# Substitutions in a minibinder against KpsF/GutQ

The target was KpsF/GutQ from Gammaproteobacteria.

Target sequence: MPPASSTTAALVMGDALAVALLDARGFTAEDFAFSHPGGALGRRLLLKVENVMHSGESLPSVQRGTLLRDALLEMTRKGLGMTAIVEADGTLAGIFTDGDLRRTLDRPVDIRQTIIDEVMTLHGKTAHAEMLAAEALKIMEDNKISALVVVDQNDRPVGAFNLQDLLRAGVM

Starting binder sequence: SESREELLEDQEQDLAGIKEYLVEQVFELQRSPDRSEAKRRKIRRIIRILDNATDRPDLYEAAVILLSDDQ

Nothing was measured in the laboratory, and all structures and changes in binding are computed predictions.

## Trial 1: L8S and S68E

Predicted affinity decreased when L8S and S68E were made in the starting design. Binder Leu8, in helix 1, had grazed target Leu163 and Gln164, while Ser68, in helix 3, had lain just within reach of target Arg69. The variant could not be placed reliably on the target, so its contacts offered no explanation and neither substitution could be singled out. The starting design was retained.

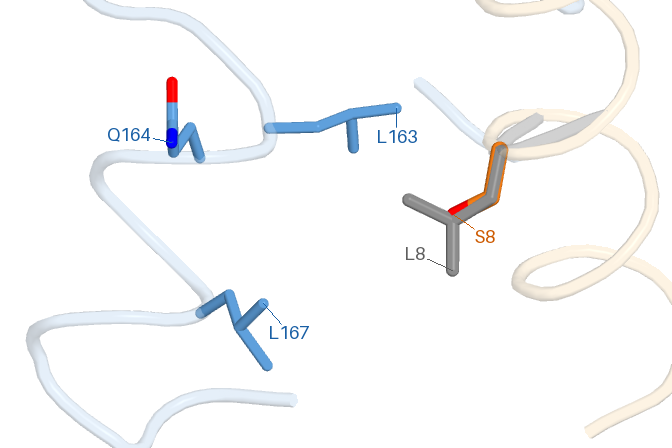
L8S is shown with target Leu163, Gln164 and Leu167, with the old side chain in gray, the new one in orange and the target's residues in blue. Only one of the repeated predictions is pictured each time, with dashes for its possible hydrogen bonds; a bond that most other predictions lack is treated as absent in the text.

## Trial 2: R4V and V64G

R4V with V64G left computed binding about where it was in the starting design. In helix 1, binder Val4 rested against target Met172, as arginine had. In helix 3, Val64 had packed against target Arg69, Leu72 and Leu73, whereas glycine only brushed the first two. Hydrogen bonds appeared from binder Ser1 to target Glu141 and from binder Gln11 to target Ser146, and may have offset the lost packing. Neither substitution was kept.

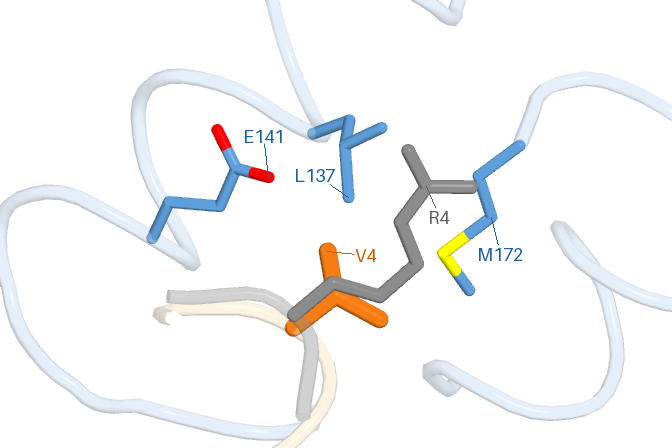
R4V is shown with target Leu137, Glu141 and Met172.

## Trial 3: R4L and Q13R

The combination of R4L and Q13R was computed to be roughly neutral. Binder Leu4 kept the contact with target Met172 and also reached Leu163, both suitable partners for a nonpolar side chain. Further along helix 1, Arg13 skimmed target Arg102, much as glutamine had. Elsewhere, binder Ser1 gained a hydrogen bond to target Glu141, but binder Tyr60 lost its packing against target Asp98. The starting design remained the best design so far.

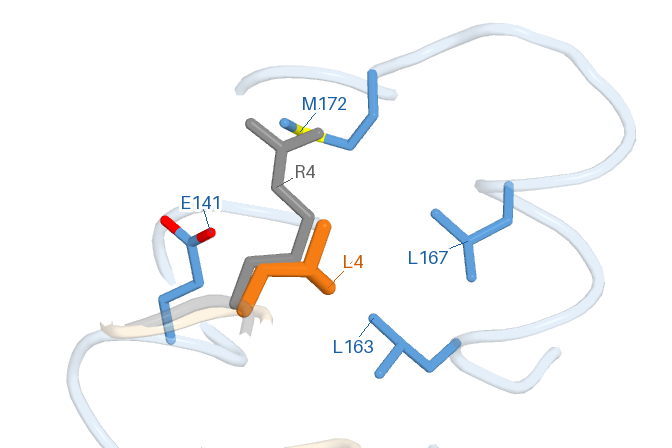
R4L is shown with target Glu141, Leu163, Leu167 and Met172.

## Trial 4: R4L and Q11E

Pairing R4L with Q11E made no appreciable difference to predicted affinity. Binder Leu4 again lay against target Leu163 and Met172. In helix 1, the hydrogen bond from Gln11 to target Gln164 gave way to one from Glu11 to target Ser146, plausibly an even exchange. The pair was not carried forward.

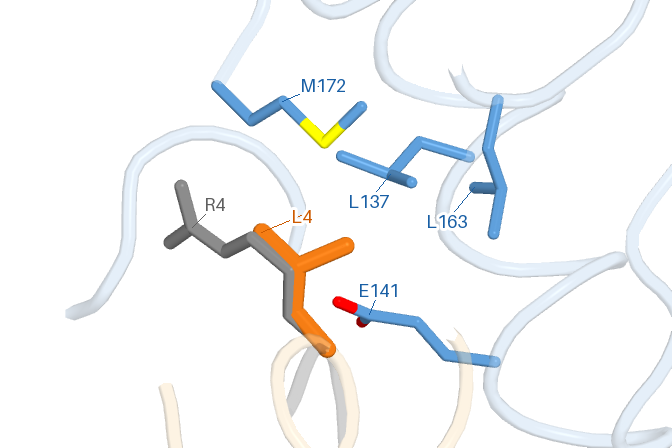
R4L is shown with target Leu137, Glu141, Leu163 and Met172.

## Trial 5: D69I

With D69I alone, predicted affinity increased over the starting design. Binder Asp69, in the loop after helix 3, had made no lasting contact with the target. Ile69 formed a backbone hydrogen bond with target Arg112, and binder Tyr21 gained packing against target Ile111. Because an isoleucine side chain cannot form hydrogen bonds, it probably acted indirectly, perhaps by favoring a loop conformation suited to this bond. The variant became the best design so far.

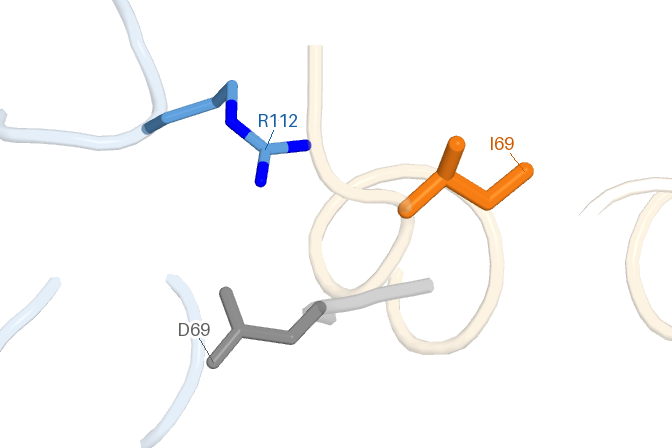
D69I is shown with target Arg112, with the old binder superimposed on the new pose.

## Trial 6: I69K and D70N

I69K and D70N together sent computed binding sharply down. Binder Ile69 had made the backbone hydrogen bond with target Arg112, and Asp70 had lightly touched the same residue, but neither replacement held a stable contact. Binder Leu67 also lost its packing against target Arg69. Adding a positive charge and removing a negative one near these target arginines may have driven the loop away, although the two effects were not separated. Binder Ile69 and Asp70 were retained.

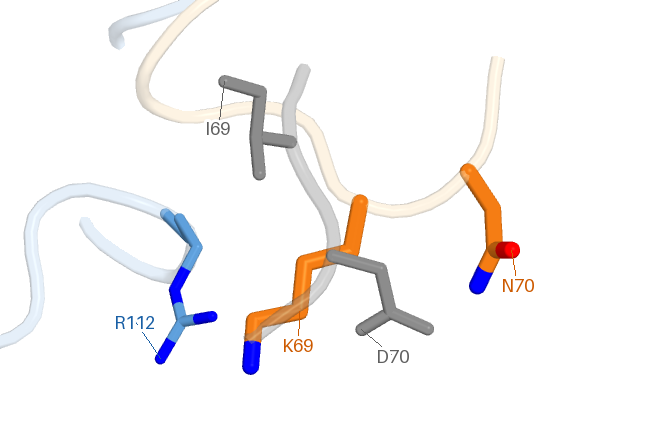
I69K and D70N are shown with target Arg112.

## Trial 7: P57T and L67I

The variant carrying P57T and L67I, both in helix 3, was expected to be a much stronger binder than the best design so far. Binder Pro57 had lacked a consistent partner, whereas Thr57 packed against target Thr76. Ile67 preserved leucine's contacts with target Arg69 and Ile111 and added Arg112. Packing against target Asp98 passed from binder Arg56 to binder Ile18.

Replacing proline may have relaxed the start of the helix, and isoleucine's branching may have fitted better among the nonpolar stems of the target arginines. Neither substitution was tested alone, and both were carried forward.

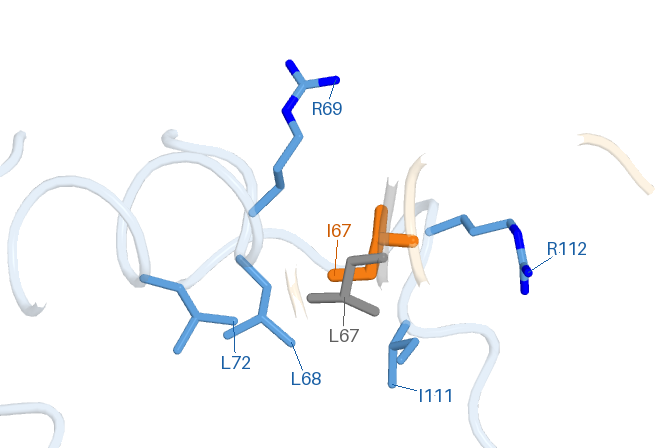
L67I is shown with target Leu68, Arg69, Leu72, Ile111 and Arg112.

## Trial 8: I18R and I67E

Introducing I18R and I67E was computed to be highly unfavorable. Binder Ile18, in helix 1, had nestled among target Asp98, Leu101, Arg102 and Leu105, and binder Ile67 among target Arg69, Ile111 and Arg112. No dependable bound structure emerged for the variant, so its contacts were unknown. A likely cause was the cost of placing charged groups at two sites of largely nonpolar packing. Both substitutions were discarded.

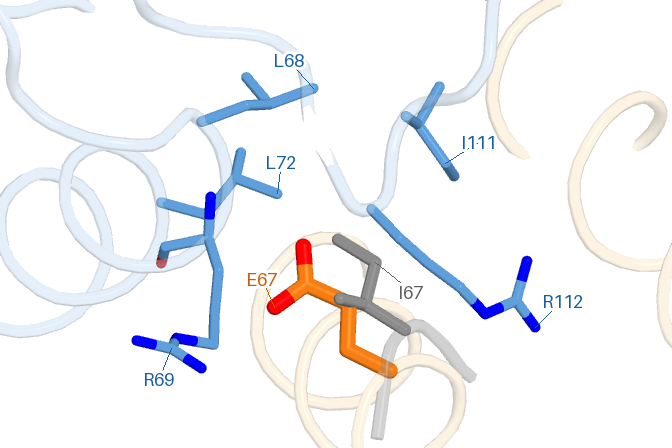
I67E is shown with target Leu68, Arg69, Leu72, Ile111 and Arg112, with the variant superimposed on the earlier design's pose.

## Trial 9: I69Y

I69Y decreased predicted affinity relative to the best design so far. Binder Tyr69 made only glancing contact with target Arg112 and lacked the backbone hydrogen bond seen with isoleucine. Aspartate and lysine had also lacked that bond, suggesting that isoleucine's compact, branched shape helped to position the loop. Ile69 stayed in the binder.

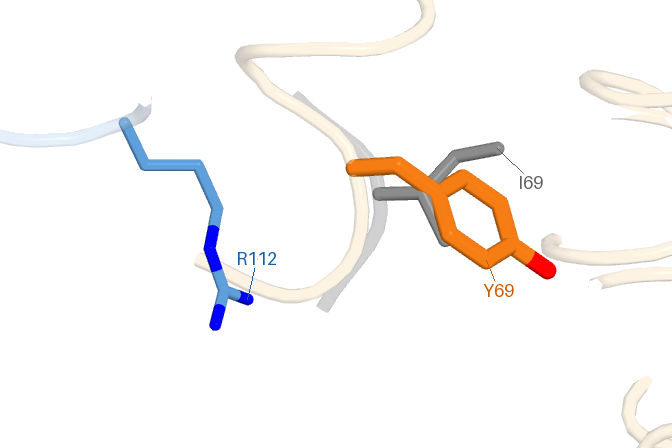
I69Y is shown with target Arg112.

## Trial 10: L7F

Computed binding went down with L7F. Binder Leu7, in helix 1, had fitted against target Glu141, Lys144 and Leu163, and the larger phenylalanine additionally reached Met140 and Ile145. However, binder Gln11 lost its hydrogen bond to target Gln164, and binder Asp14 no longer packed against target Asp98. The ring may have shifted the helix, gaining local contact at the expense of the following turns. Leucine was retained.

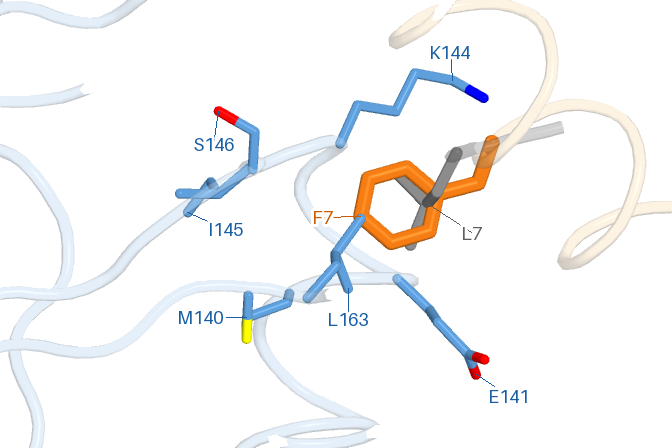
L7F is shown with target Met140, Glu141, Lys144, Ile145, Ser146 and Leu163.

## Trial 11: A63V and S68D

A63V and S68D, both in helix 3, were together computed to be favorable. Binder Ala63 had scarcely reached target Leu72, whereas valine packed against it. Binder Ser68 had no regular partner in the preceding design, but Asp68 formed a salt bridge with target Arg69. Either the added hydrophobic contact or the new charge pair could have accounted for the gain, which came although binder Ile18 no longer packed against target Asp98. This variant became the best design so far.

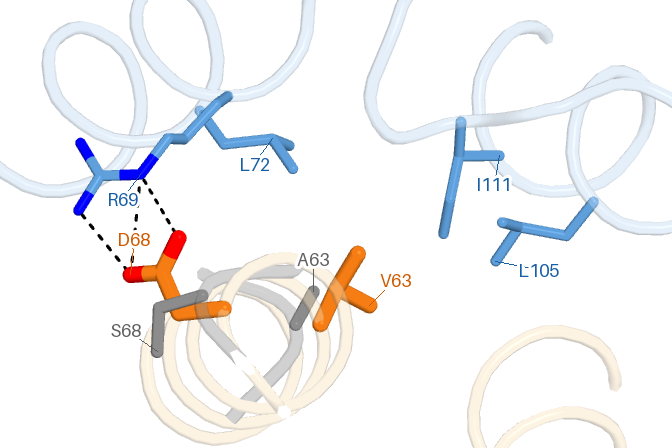
A63V and S68D are shown with target Arg69, Leu72, Leu105 and Ile111.

## Trial 12: S1K and D14R

With S1K and D14R, the design was expected to be a weaker binder. At the binder's amino terminus, Lys1 lost the faint contact that serine had made with target Glu141. In helix 1, Asp14 had formed a salt bridge with target Arg102 and packed against target Asp98 and Gly99. Arg14 lay against Gly99 and Arg102, replacing an attractive charge pair with like charges, which plausibly contributed to the decline. Binder Gln11 also lost packing against target Ser146 and Leu163. Neither substitution was kept.

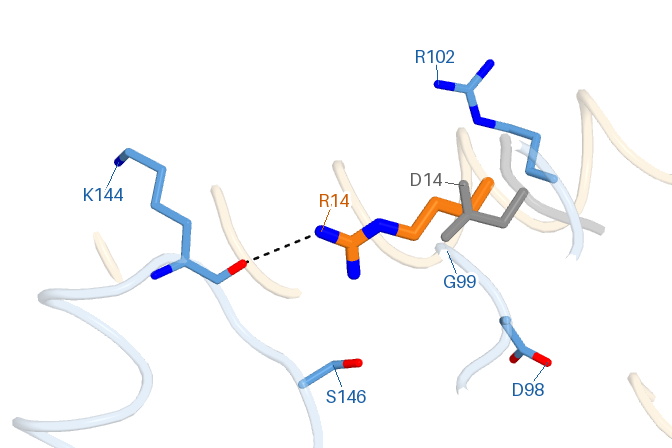
D14R is shown with target Asp98, Gly99, Arg102, Lys144 and Ser146.

## Trial 13: I18M and I67V

I18M combined with I67V caused a large decrease in predicted affinity. The contacts at the substituted positions did not explain it: binder Met18 still met target Leu101, Arg102 and Leu105 and added Asp98, while Val67 kept isoleucine's partners.

Elsewhere, binder Asp14 gained a hydrogen bond to the backbone of target Gly99, but binder Leu15, Arg56 and Val64 lost packing against target Asp98, Leu80 and Arg69, respectively. A longer side chain on one helix and a shorter one on the other may have altered how the binder sat. Both isoleucines were retained.

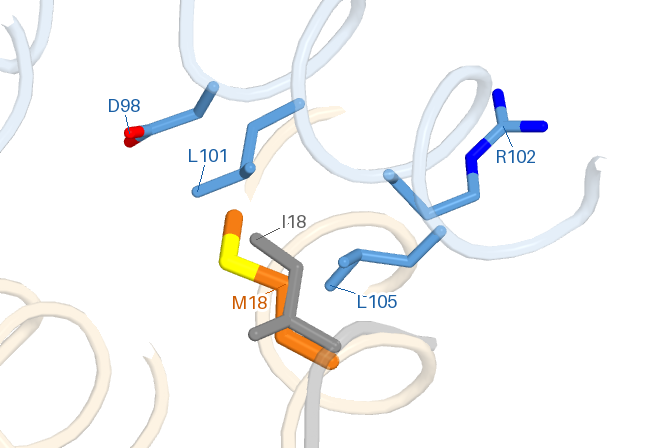
I18M is shown with target Asp98, Leu101, Arg102 and Leu105.

## Trial 14: Q11E and Q13Y

After Q11E and Q13Y, computed binding was about level with that of the best design so far. Binder Gln11 had packed against target Ser146 and Leu163 and hydrogen-bonded to Gln164, whereas glutamate only grazed these residues. Binder Tyr13 lay against target Arg102, a contact that glutamine had not sustained. Aromatic rings often pair well with arginine, but no net benefit appeared, and the variant was set aside.

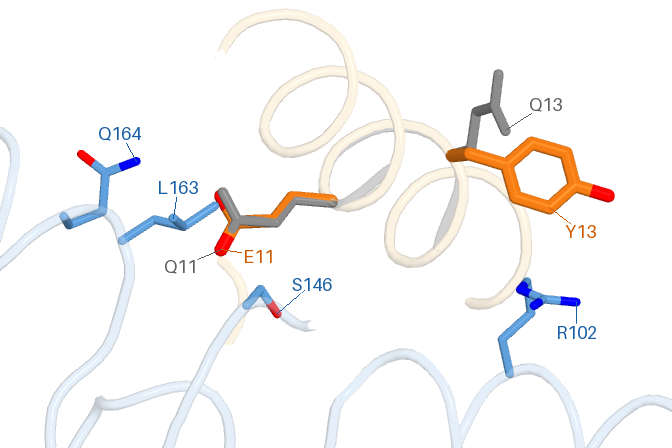
Q11E and Q13Y are shown with target Arg102, Ser146, Leu163 and Gln164.

## Trial 15: Q11E and R35L

A variant with Q11E and R35L was expected to bind about as well as the best design so far. Binder Glu11 stayed against target Ser146 but gave up the packing with Leu163 and the hydrogen bond to Gln164. Binder position 35, in a loop, had no persistent target contact as either arginine or leucine. The outcome suggested that the lost contacts contributed little, and neither substitution was adopted.

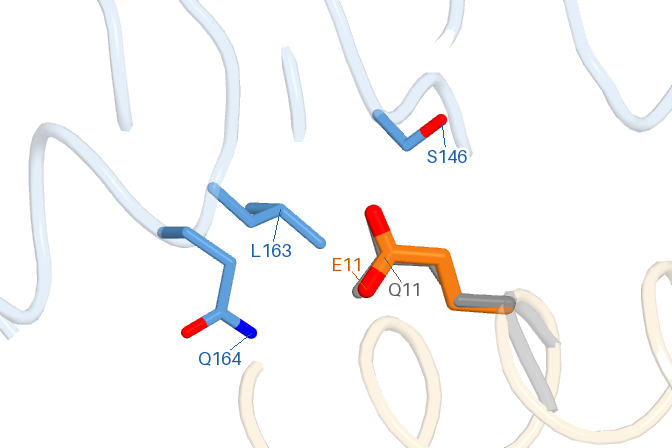
Q11E is shown with target Ser146, Leu163 and Gln164.

## Trial 16: Q11E

On its own, Q11E left predicted affinity essentially unchanged. Binder Glu11 lost glutamine's contacts with target Ser146, Leu163 and Gln164 and sat near the like charge of target Asp98, so the contacts alone would have suggested a penalty. Glutamate had been modelled differently in each variant containing it, which pointed to a mobile, tolerant position. Gln11 was retained.

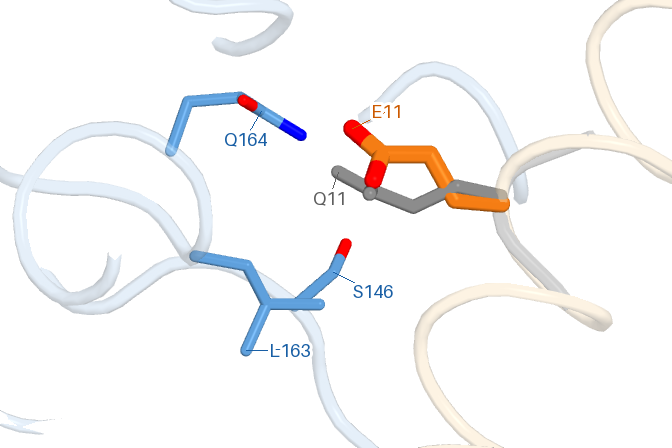
The single substitution Q11E is shown with target Ser146, Leu163 and Gln164.

## Final design and target preferences

The best design overall came from trial 11 and carried P57T, A63V, L67I, S68D and D69I. It was expected to be a much stronger binder than the starting design, and its interface was predicted with confidence.

Final binder sequence: SESREELLEDQEQDLAGIKEYLVEQVFELQRSPDRSEAKRRKIRRIIRILDNATDRTDLYEAVVILIDIDQ

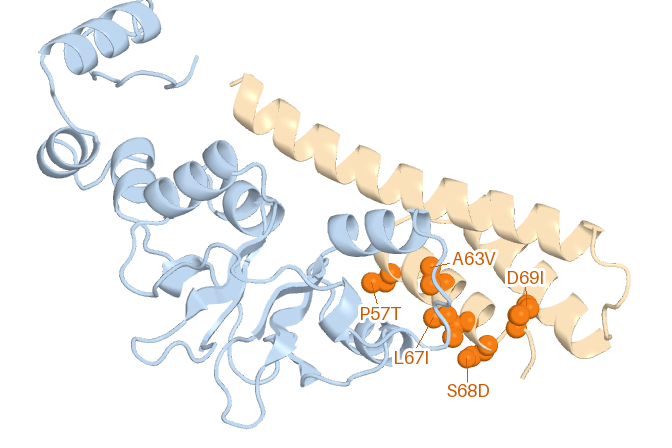
The whole final complex is shown with the target in pale blue, the binder in pale orange and the side chains that differ from the start as orange spheres.

The predictions favored closely fitted nonpolar side chains on helices 1 and 3, bordered by charges complementary to the target. On helix 1, these were binder Leu7 against target Met140 and Leu163, and binder Ile18 against target Leu101 and Leu105. Binder Arg4, Glu6 and Asp14 formed salt bridges with target Glu141, Lys144 and Arg102, respectively, although position 4, like 11 and 13, tolerated the replacements tried.

All retained substitutions lay in helix 3 or the following loop. There the predictions favored binder Thr57 against target Thr76, Val63 against target Leu72, Ile67 against target Ile111 and the nearby arginines, and Asp68 paired with target Arg69, though these arrived in pairs. Binder Arg56 and Tyr60 made polar contacts with target Asp98 but were never varied. Isoleucine was the preferred residue tried at binder position 69, even though its backbone hydrogen bond was not evident in the final complex, where binder Asp70 formed a salt bridge with target Arg112.

The predictions disfavored aromatic replacements at binder positions 7 and 69, and the combination of L8S and S68E. On the evidence of paired substitutions, they also argued against charging or reshaping the isoleucines at binder positions 18 and 67, and against positive charge at binder positions 14 and 69, near the target's arginines.